Side-chain replacements in a minibinder against XerD

The target is the core-binding domain of XerD, a tyrosine recombinase from Rhizobium meliloti. The site is a mostly helical surface, where leucines and tyrosines lie among positively charged arginines and lysines.

Target sequence: DMSAAYVEAFLEMMSAERGAAANTLQSYERDLEDARSFLRSRGTGLTDASADDLRSYLSHLAGQGFKASSQARRLSALRQFYKFLY

Starting minibinder, 74 residues: SPEEIVKELTKNFKEKVKKAKDVEELKSLVKDYVKEVKPYPIRNYRILEAQDEILEKFGEDANEVIDLFFELLD

At the start, the binder's third helix lays N44, Y45, L48, E49, D52 and L55 against the site. Binder F70 joins in from the fourth helix, while binder E3 and R43 rest against target Y86.

All structures and binding changes here are computed predictions, not observations. Each variant makes one replacement in the incumbent, the best binder so far, and is judged against it.

1. If F70Y is made in the fourth helix, would you call the result a stronger or weaker binder? Prediction: weaker. The phenylalanine lies against target L54, R55 and L58, whereas the tyrosine variant cannot be placed reliably on the target. Burying a hydroxyl beside leucines is costly unless it finds a hydrogen-bond partner, which may be the trouble here. The starting design remains the incumbent.

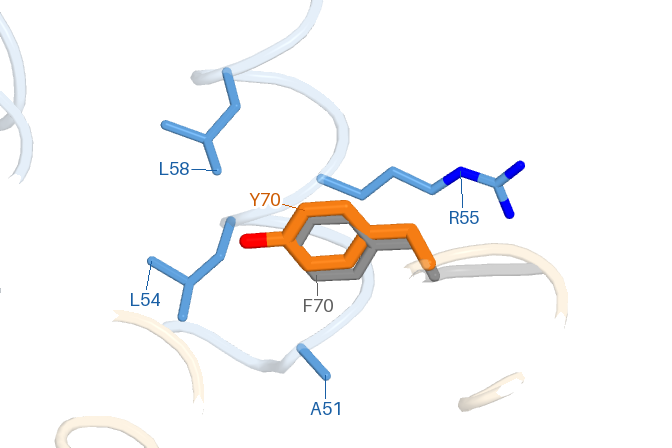
F70Y is laid onto the earlier design's pose, with the old side chain in gray, the new one in orange and target A51, L54, R55 and L58 in blue. Only one of the repeated predictions is pictured each time, with dashes for its possible hydrogen bonds; the text follows the consensus of the predictions, so the two can differ.

2. Rate Q51L, in the third helix: does it help, hurt or make no difference? Prediction: it helps. Glutamine only grazes target L58 and L75, and leucine does the same, so the contacts do not explain the gain. Leucine favors helices and may suit these nonpolar neighbors better than an amide does. The variant becomes the incumbent.

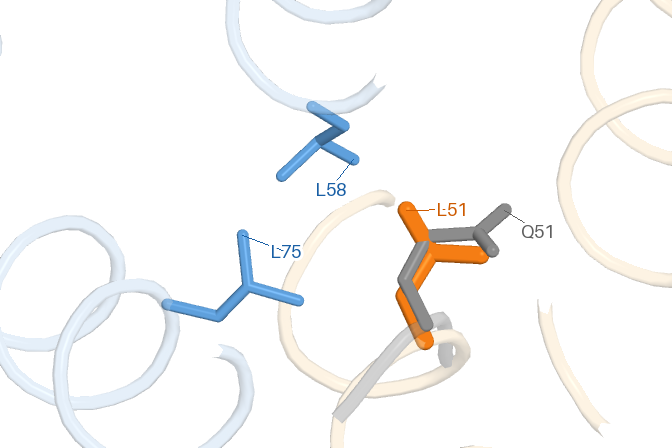
Q51L is shown with target L58 and L75.

3. May I ask whether Y45F, in the third helix, reduces the binder's hold on the target? Prediction: no, the hold is about the same. With or without its hydroxyl, the ring sits against target Y82, K83 and Y86. That suggests the ring itself does the work in this setting. The incumbent keeps Y45.

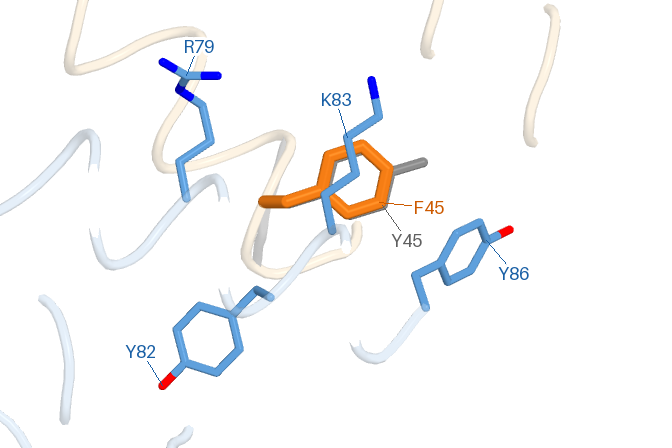
Y45F is shown with target R79, Y82, K83 and Y86.

4. With N44G in the third helix, do you expect a stronger or weaker binder? Prediction: much weaker. Asparagine hydrogen-bonds to the backbone of target A49 and nestles against target L54 and Y82. Glycine has no side chain for either job, and no dependable bound arrangement emerges. Its flexibility may also loosen the helix, so we cannot blame the missing hydrogen bond alone. N44 stays.

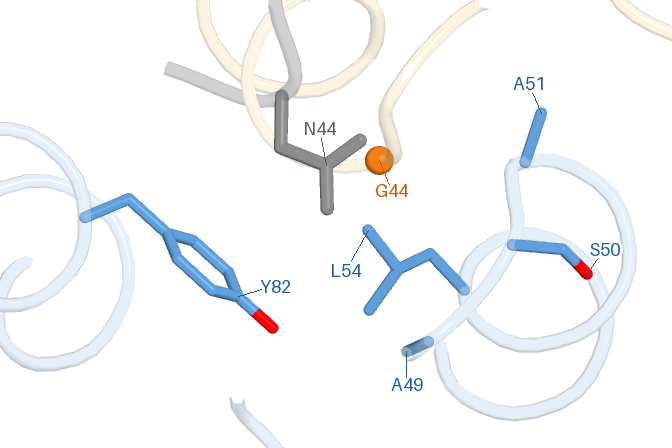
N44G appears beside target A49, S50, A51, L54 and Y82.

5. How would you rate R43D, in the loop before the third helix: helpful, harmful or neutral? Prediction: harmful. Aspartate touches target Y86 just as arginine does, but binder E49 loses its contact with target R79. Trading a long positive side chain for a short negative one may shift how the adjoining helix sits. A site rich in positive residues need not welcome every added acid, and the incumbent keeps R43.

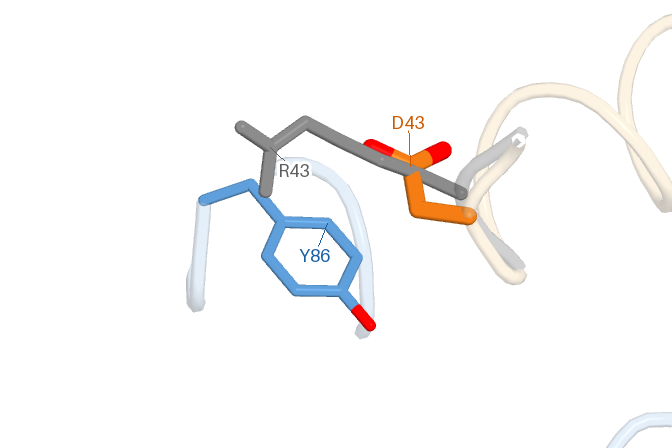
R43D appears beside target Y86.

6. Does N44V loosen the binder's grip? Prediction: yes, greatly. Valine offers some nonpolar surface where asparagine meets target L54 and Y82, yet the variant finds no convincing position on the target. Its side chain cannot hydrogen-bond to the backbone of target A49, and it branches close to the main chain, which helices tend to dislike. Either could contribute, and the replacement is set aside.

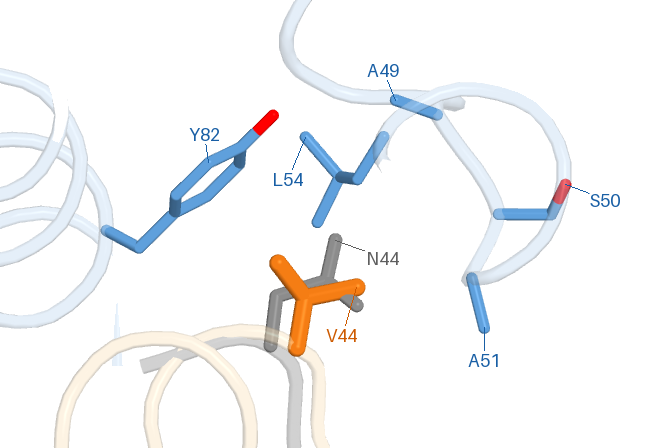
N44V is drawn with target A49, S50, A51, L54 and Y82.

7. Suppose we make E71D in the fourth helix: is the binder stronger or weaker? Prediction: stronger. Both acids form a salt bridge with target R55, but with aspartate in place, binder D67 also gains a backbone hydrogen bond to that arginine. Aspartate is shorter by a methylene group and may draw this part of the helix closer to the target. E71D joins Q51L in the incumbent.

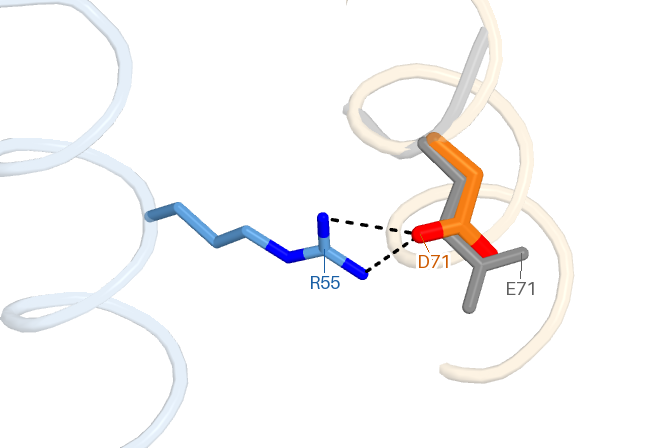
E71D is drawn with target R55.

8. Does E3I, in the first helix, help, hurt or leave things as they are? Prediction: it hurts. In this incumbent, binder E3 has no persistent contact with the target, and isoleucine makes none either. Elsewhere, binder L48 loses touch with target L75. The effect may be indirect, through the way the binder's helices settle, but the local contacts offer no explanation. E3 is retained.

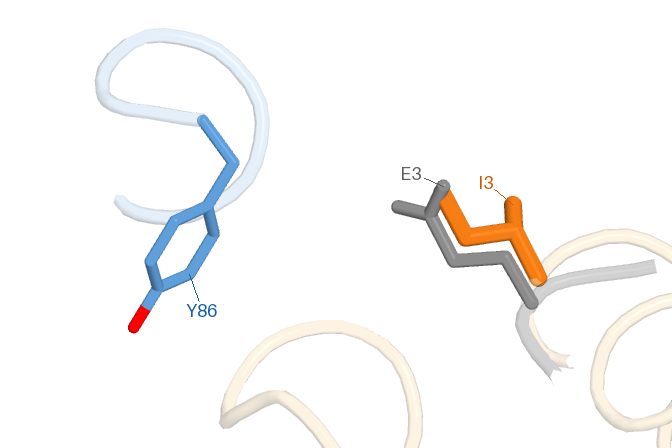
E3I is shown with target Y86.

9. Would L48F, in the third helix, reduce how well the binder holds on? Prediction: yes, the hold is greatly reduced. Binder L48 occupies the middle of the site, surrounded by target L54, L75, L78, R79 and Y82. With phenylalanine, the binder's placement becomes uncertain. Both side chains are hydrophobic, so size and shape are the likely problem: a broad, rigid ring may not fit where leucine does. L48 stays.

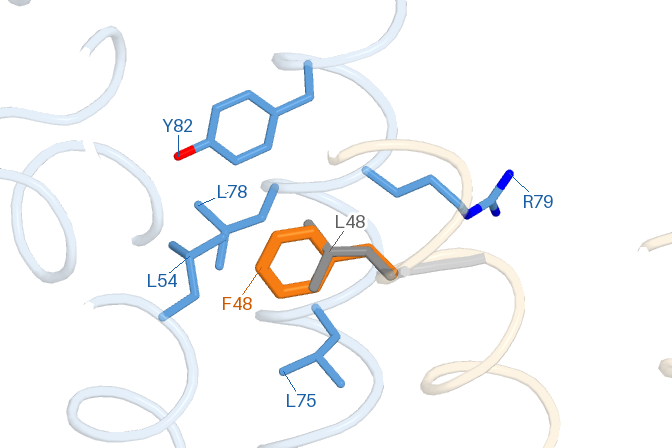
L48F is shown among target L54, L75, L78, R79 and Y82.

10. If Y45F is made now, with Q51L and E71D present, is the result stronger or weaker? Prediction: stronger. Phenylalanine keeps the tyrosine's contacts with target Y82, K83 and Y86 and also reaches target R79, while binder E3 returns to target Y86. Losing the hydroxyl may let the ring settle more snugly. The same replacement is neutral in variant 3, so its value appears to depend on the rest of the binder. Y45F is carried forward.

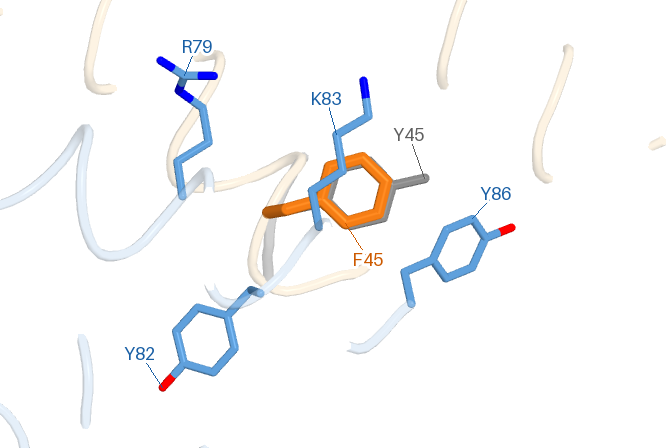
Y45F appears among target R79, Y82, K83 and Y86.

11. What is your rating of F45L: helpful, harmful or neutral? Prediction: very harmful. Leucine still meets target K83 and Y86 but gives up target R79 and Y82. Binder F70 also loses target L54, and a new contact between binder E60 and target A68 does not make up the difference. Position 45 seems to need the reach and flat face of an aromatic ring, so F45 remains.

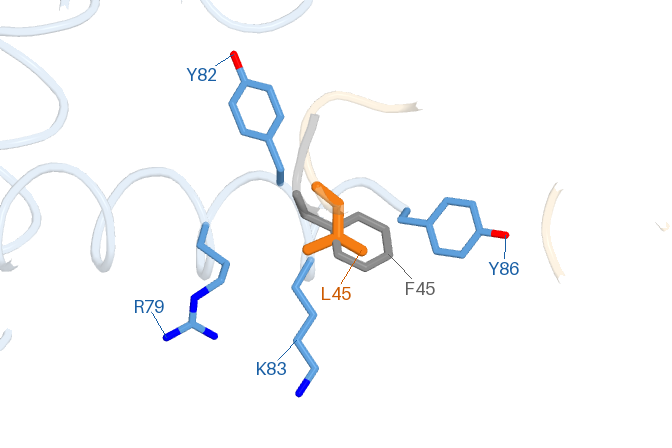
F45L is drawn with target R79, Y82, K83 and Y86.

12. Do you think E49W, in the third helix, weakens the hold? Prediction: yes, by a wide margin. Tryptophan lies against target R79 as glutamate does, but binder E3 parts from target Y86 and binder F70 from target L54. The bulky ring may disturb the binder's seating, and it also removes a negative charge beside an arginine. The incumbent keeps E49.

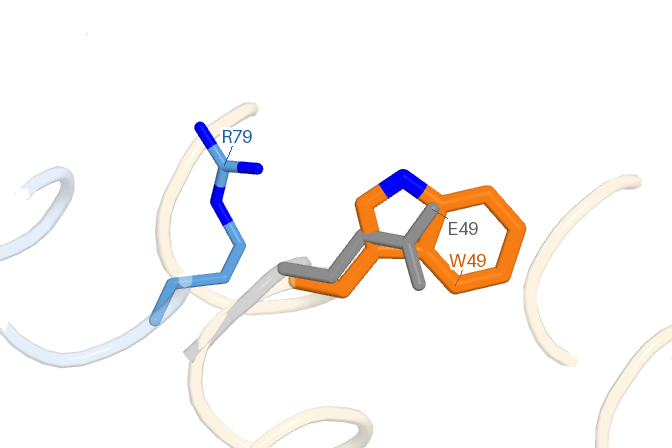
E49W is drawn with target R79.

13. Would N44Y give a stronger or weaker binder? Prediction: far weaker. The asparagine's fit against target A49, L54 and Y82 gives way to a complex too uncertain to interpret. Tyrosine can donate a hydrogen bond, but its hydroxyl sits at the far end of a large, stiff ring, probably ill placed for the backbone of target A49. The incumbent is unchanged.

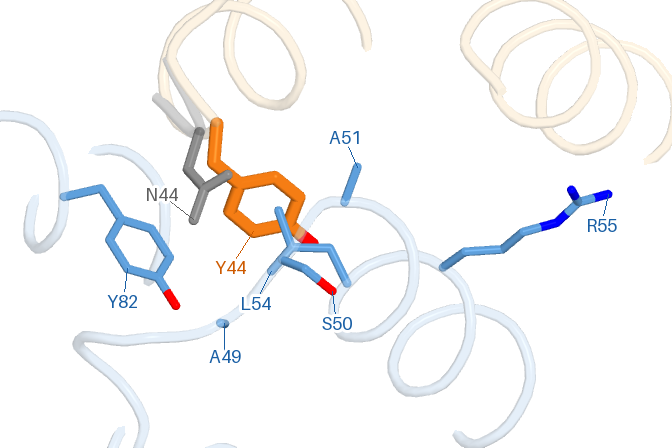
N44Y is laid onto the earlier design's pose, with target A49, S50, A51, L54, R55 and Y82.

14. Rate D52E, in the third helix: a help, a hindrance or neither? Prediction: a help. The salt bridge with target R79 persists, while the side chain's other contact moves from target L75 to target S76. The extra methylene may let the acid meet the arginine at a better angle, beside a polar serine. Glutamate also generally suits helices better than aspartate. D52E enters the incumbent.

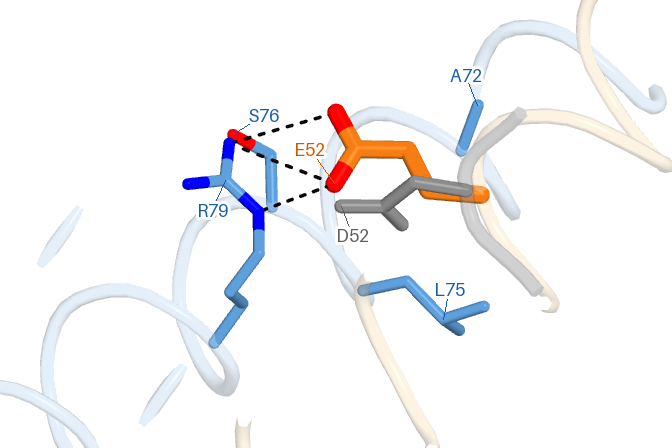
D52E is shown with target A72, L75, S76 and R79.

15. May I ask whether L51Y lessens the binder's grip? Prediction: yes, the grip is reduced. Tyrosine presses against target L58 and L75, which leucine only brushes, and binder I47, L48 and E52 gain contacts with target A51, L58 and L75, respectively. However, binder E49 loses target R79, binder E52 loses target S76, and binder L55 loses target A72. The ring may tilt the helix, buying new contacts at the price of more useful ones. L51 stays.

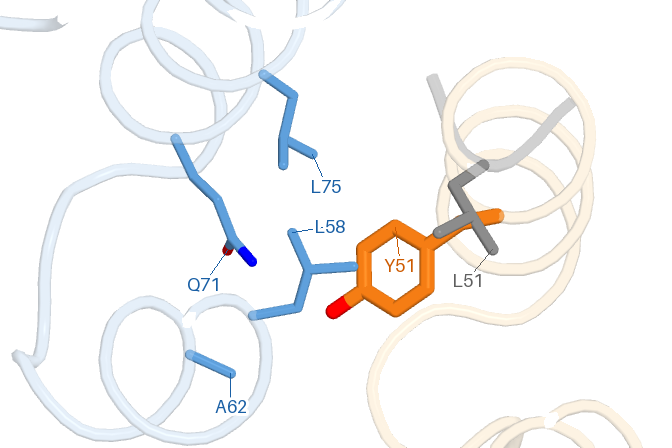
L51Y is shown with target L58, A62, Q71 and L75.

16. If we make D67E in the fourth helix, is binding stronger or weaker? Prediction: neither, it is comparable to before. Aspartate has both a salt bridge and a backbone hydrogen bond with target R55. Glutamate keeps only the salt bridge, while binder L55 picks up target A68. These changes may offset each other, or the charge may be what matters most. The incumbent retains D67.

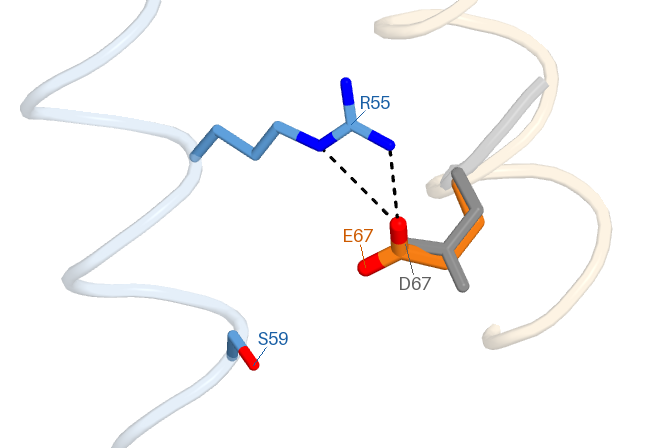
D67E appears beside target R55 and S59.

17. With Y45F and D52E now in place, does L48F help, hurt or change nothing? Prediction: it hurts badly. This time the binder can be placed, and phenylalanine touches the same target residues as leucine: L54, L75, L78, R79 and Y82. Binder F70, though, comes away from target L54. As suspected in variant 9, the ring may crowd this space, since having the same neighbors does not guarantee the same fit. L48 is kept.

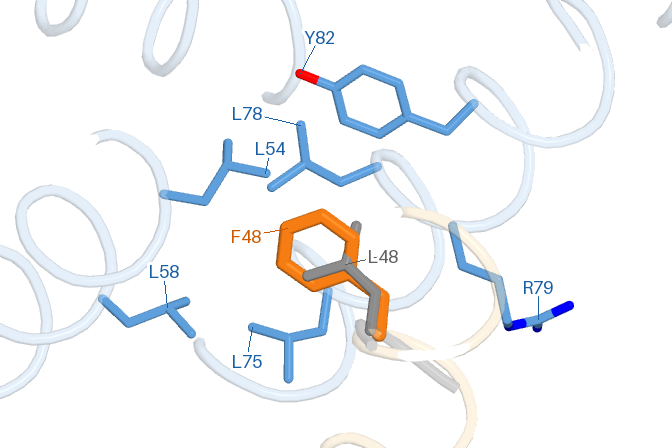
L48F appears among target L54, L58, L75, L78, R79 and Y82.

18. Does F70Q reduce the hold on the target? Prediction: yes, sharply. In this incumbent the phenylalanine covers target A51, L54, R55 and L58, whereas glutamine meets only target R55. Binder D67 also loses its backbone hydrogen bond to that arginine, although binder L55 gains target A68. Together with variant 1, this suggests that the patch prefers a wholly nonpolar side chain. F70 remains.

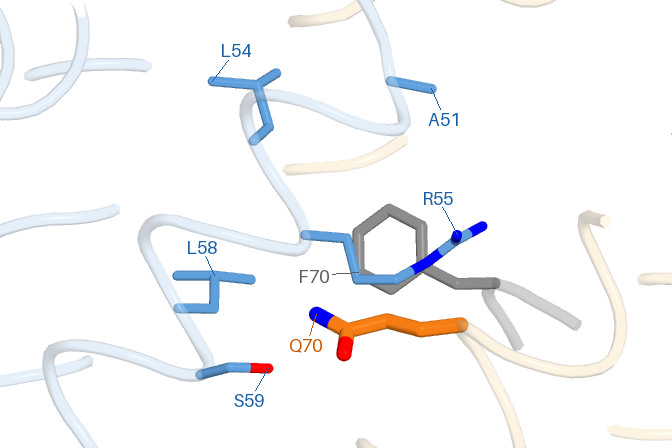
F70Q is drawn with target A51, L54, R55, L58 and S59.

19. Would you call the binder stronger or weaker after N44K? Prediction: neither, it is much as before. Lysine preserves the hydrogen bond to the backbone of target A49 and the contacts with target L54 and Y82. It adds a hydrogen bond to the backbone of target T47, while binder F70 loses target L54. A flexible hydrogen-bond donor can apparently stand in for asparagine where glycine, valine and tyrosine cannot. With no clear gain, N44 stays.

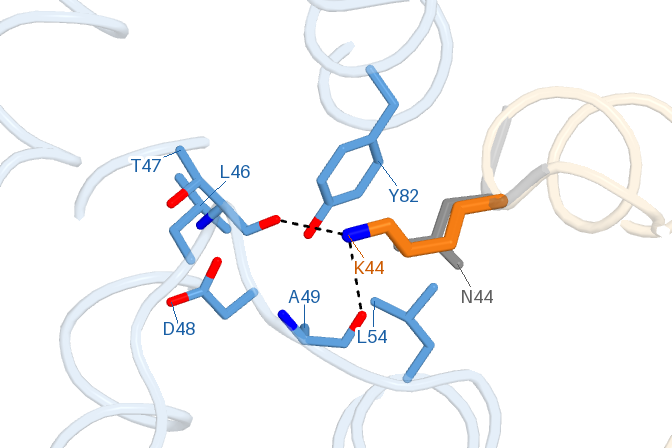
N44K is drawn with target L46, T47, D48, A49, L54 and Y82.

The best design overall is variant 14, which carries Y45F, Q51L, D52E and E71D. It is predicted to bind far better than the starting design, and its interface is modelled with confidence.

Final sequence: SPEEIVKELTKNFKEKVKKAKDVEELKSLVKDYVKEVKPYPIRNFRILEALEEILEKFGEDANEVIDLFFDLLD

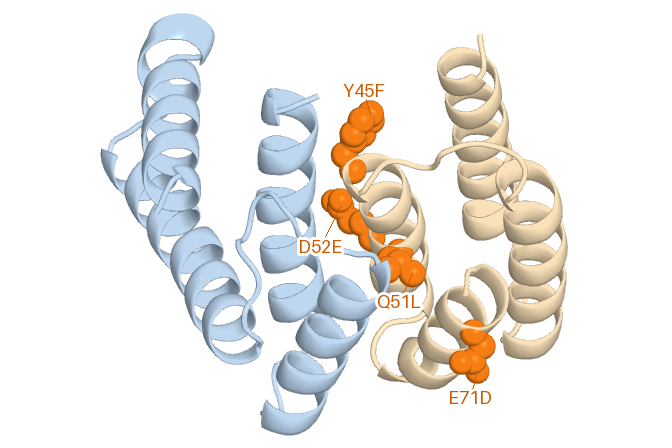
The whole final complex is shown with the target in pale blue, the binder in pale orange and the side chains that differ from the start as orange spheres.

So what does this target want from a binder? The predictions favor a closely fitted nonpolar center. That means leucine at binder position 48 among target L54, L75 and L78, phenylalanine at 45 against target Y82 and Y86, and phenylalanine at 70 over target L54 and L58. At binder position 51, leucine is preferred to both glutamine and tyrosine.

Around that center, they favor a side chain at binder position 44 that can hydrogen-bond to the backbone of target A49, either asparagine or lysine. They also favor acids facing the arginines: glutamate at binder position 52 for target R79, and aspartate at 71 with either acid at 67 for target R55.

On the binder, the predictions argue against aromatic rings at 44, 48, 49 and 51, glycine or valine at 44, polar groups at 70 and loss of the ring at 45. Even at the margins, they prefer binder R43 to aspartate and binder E3 to isoleucine.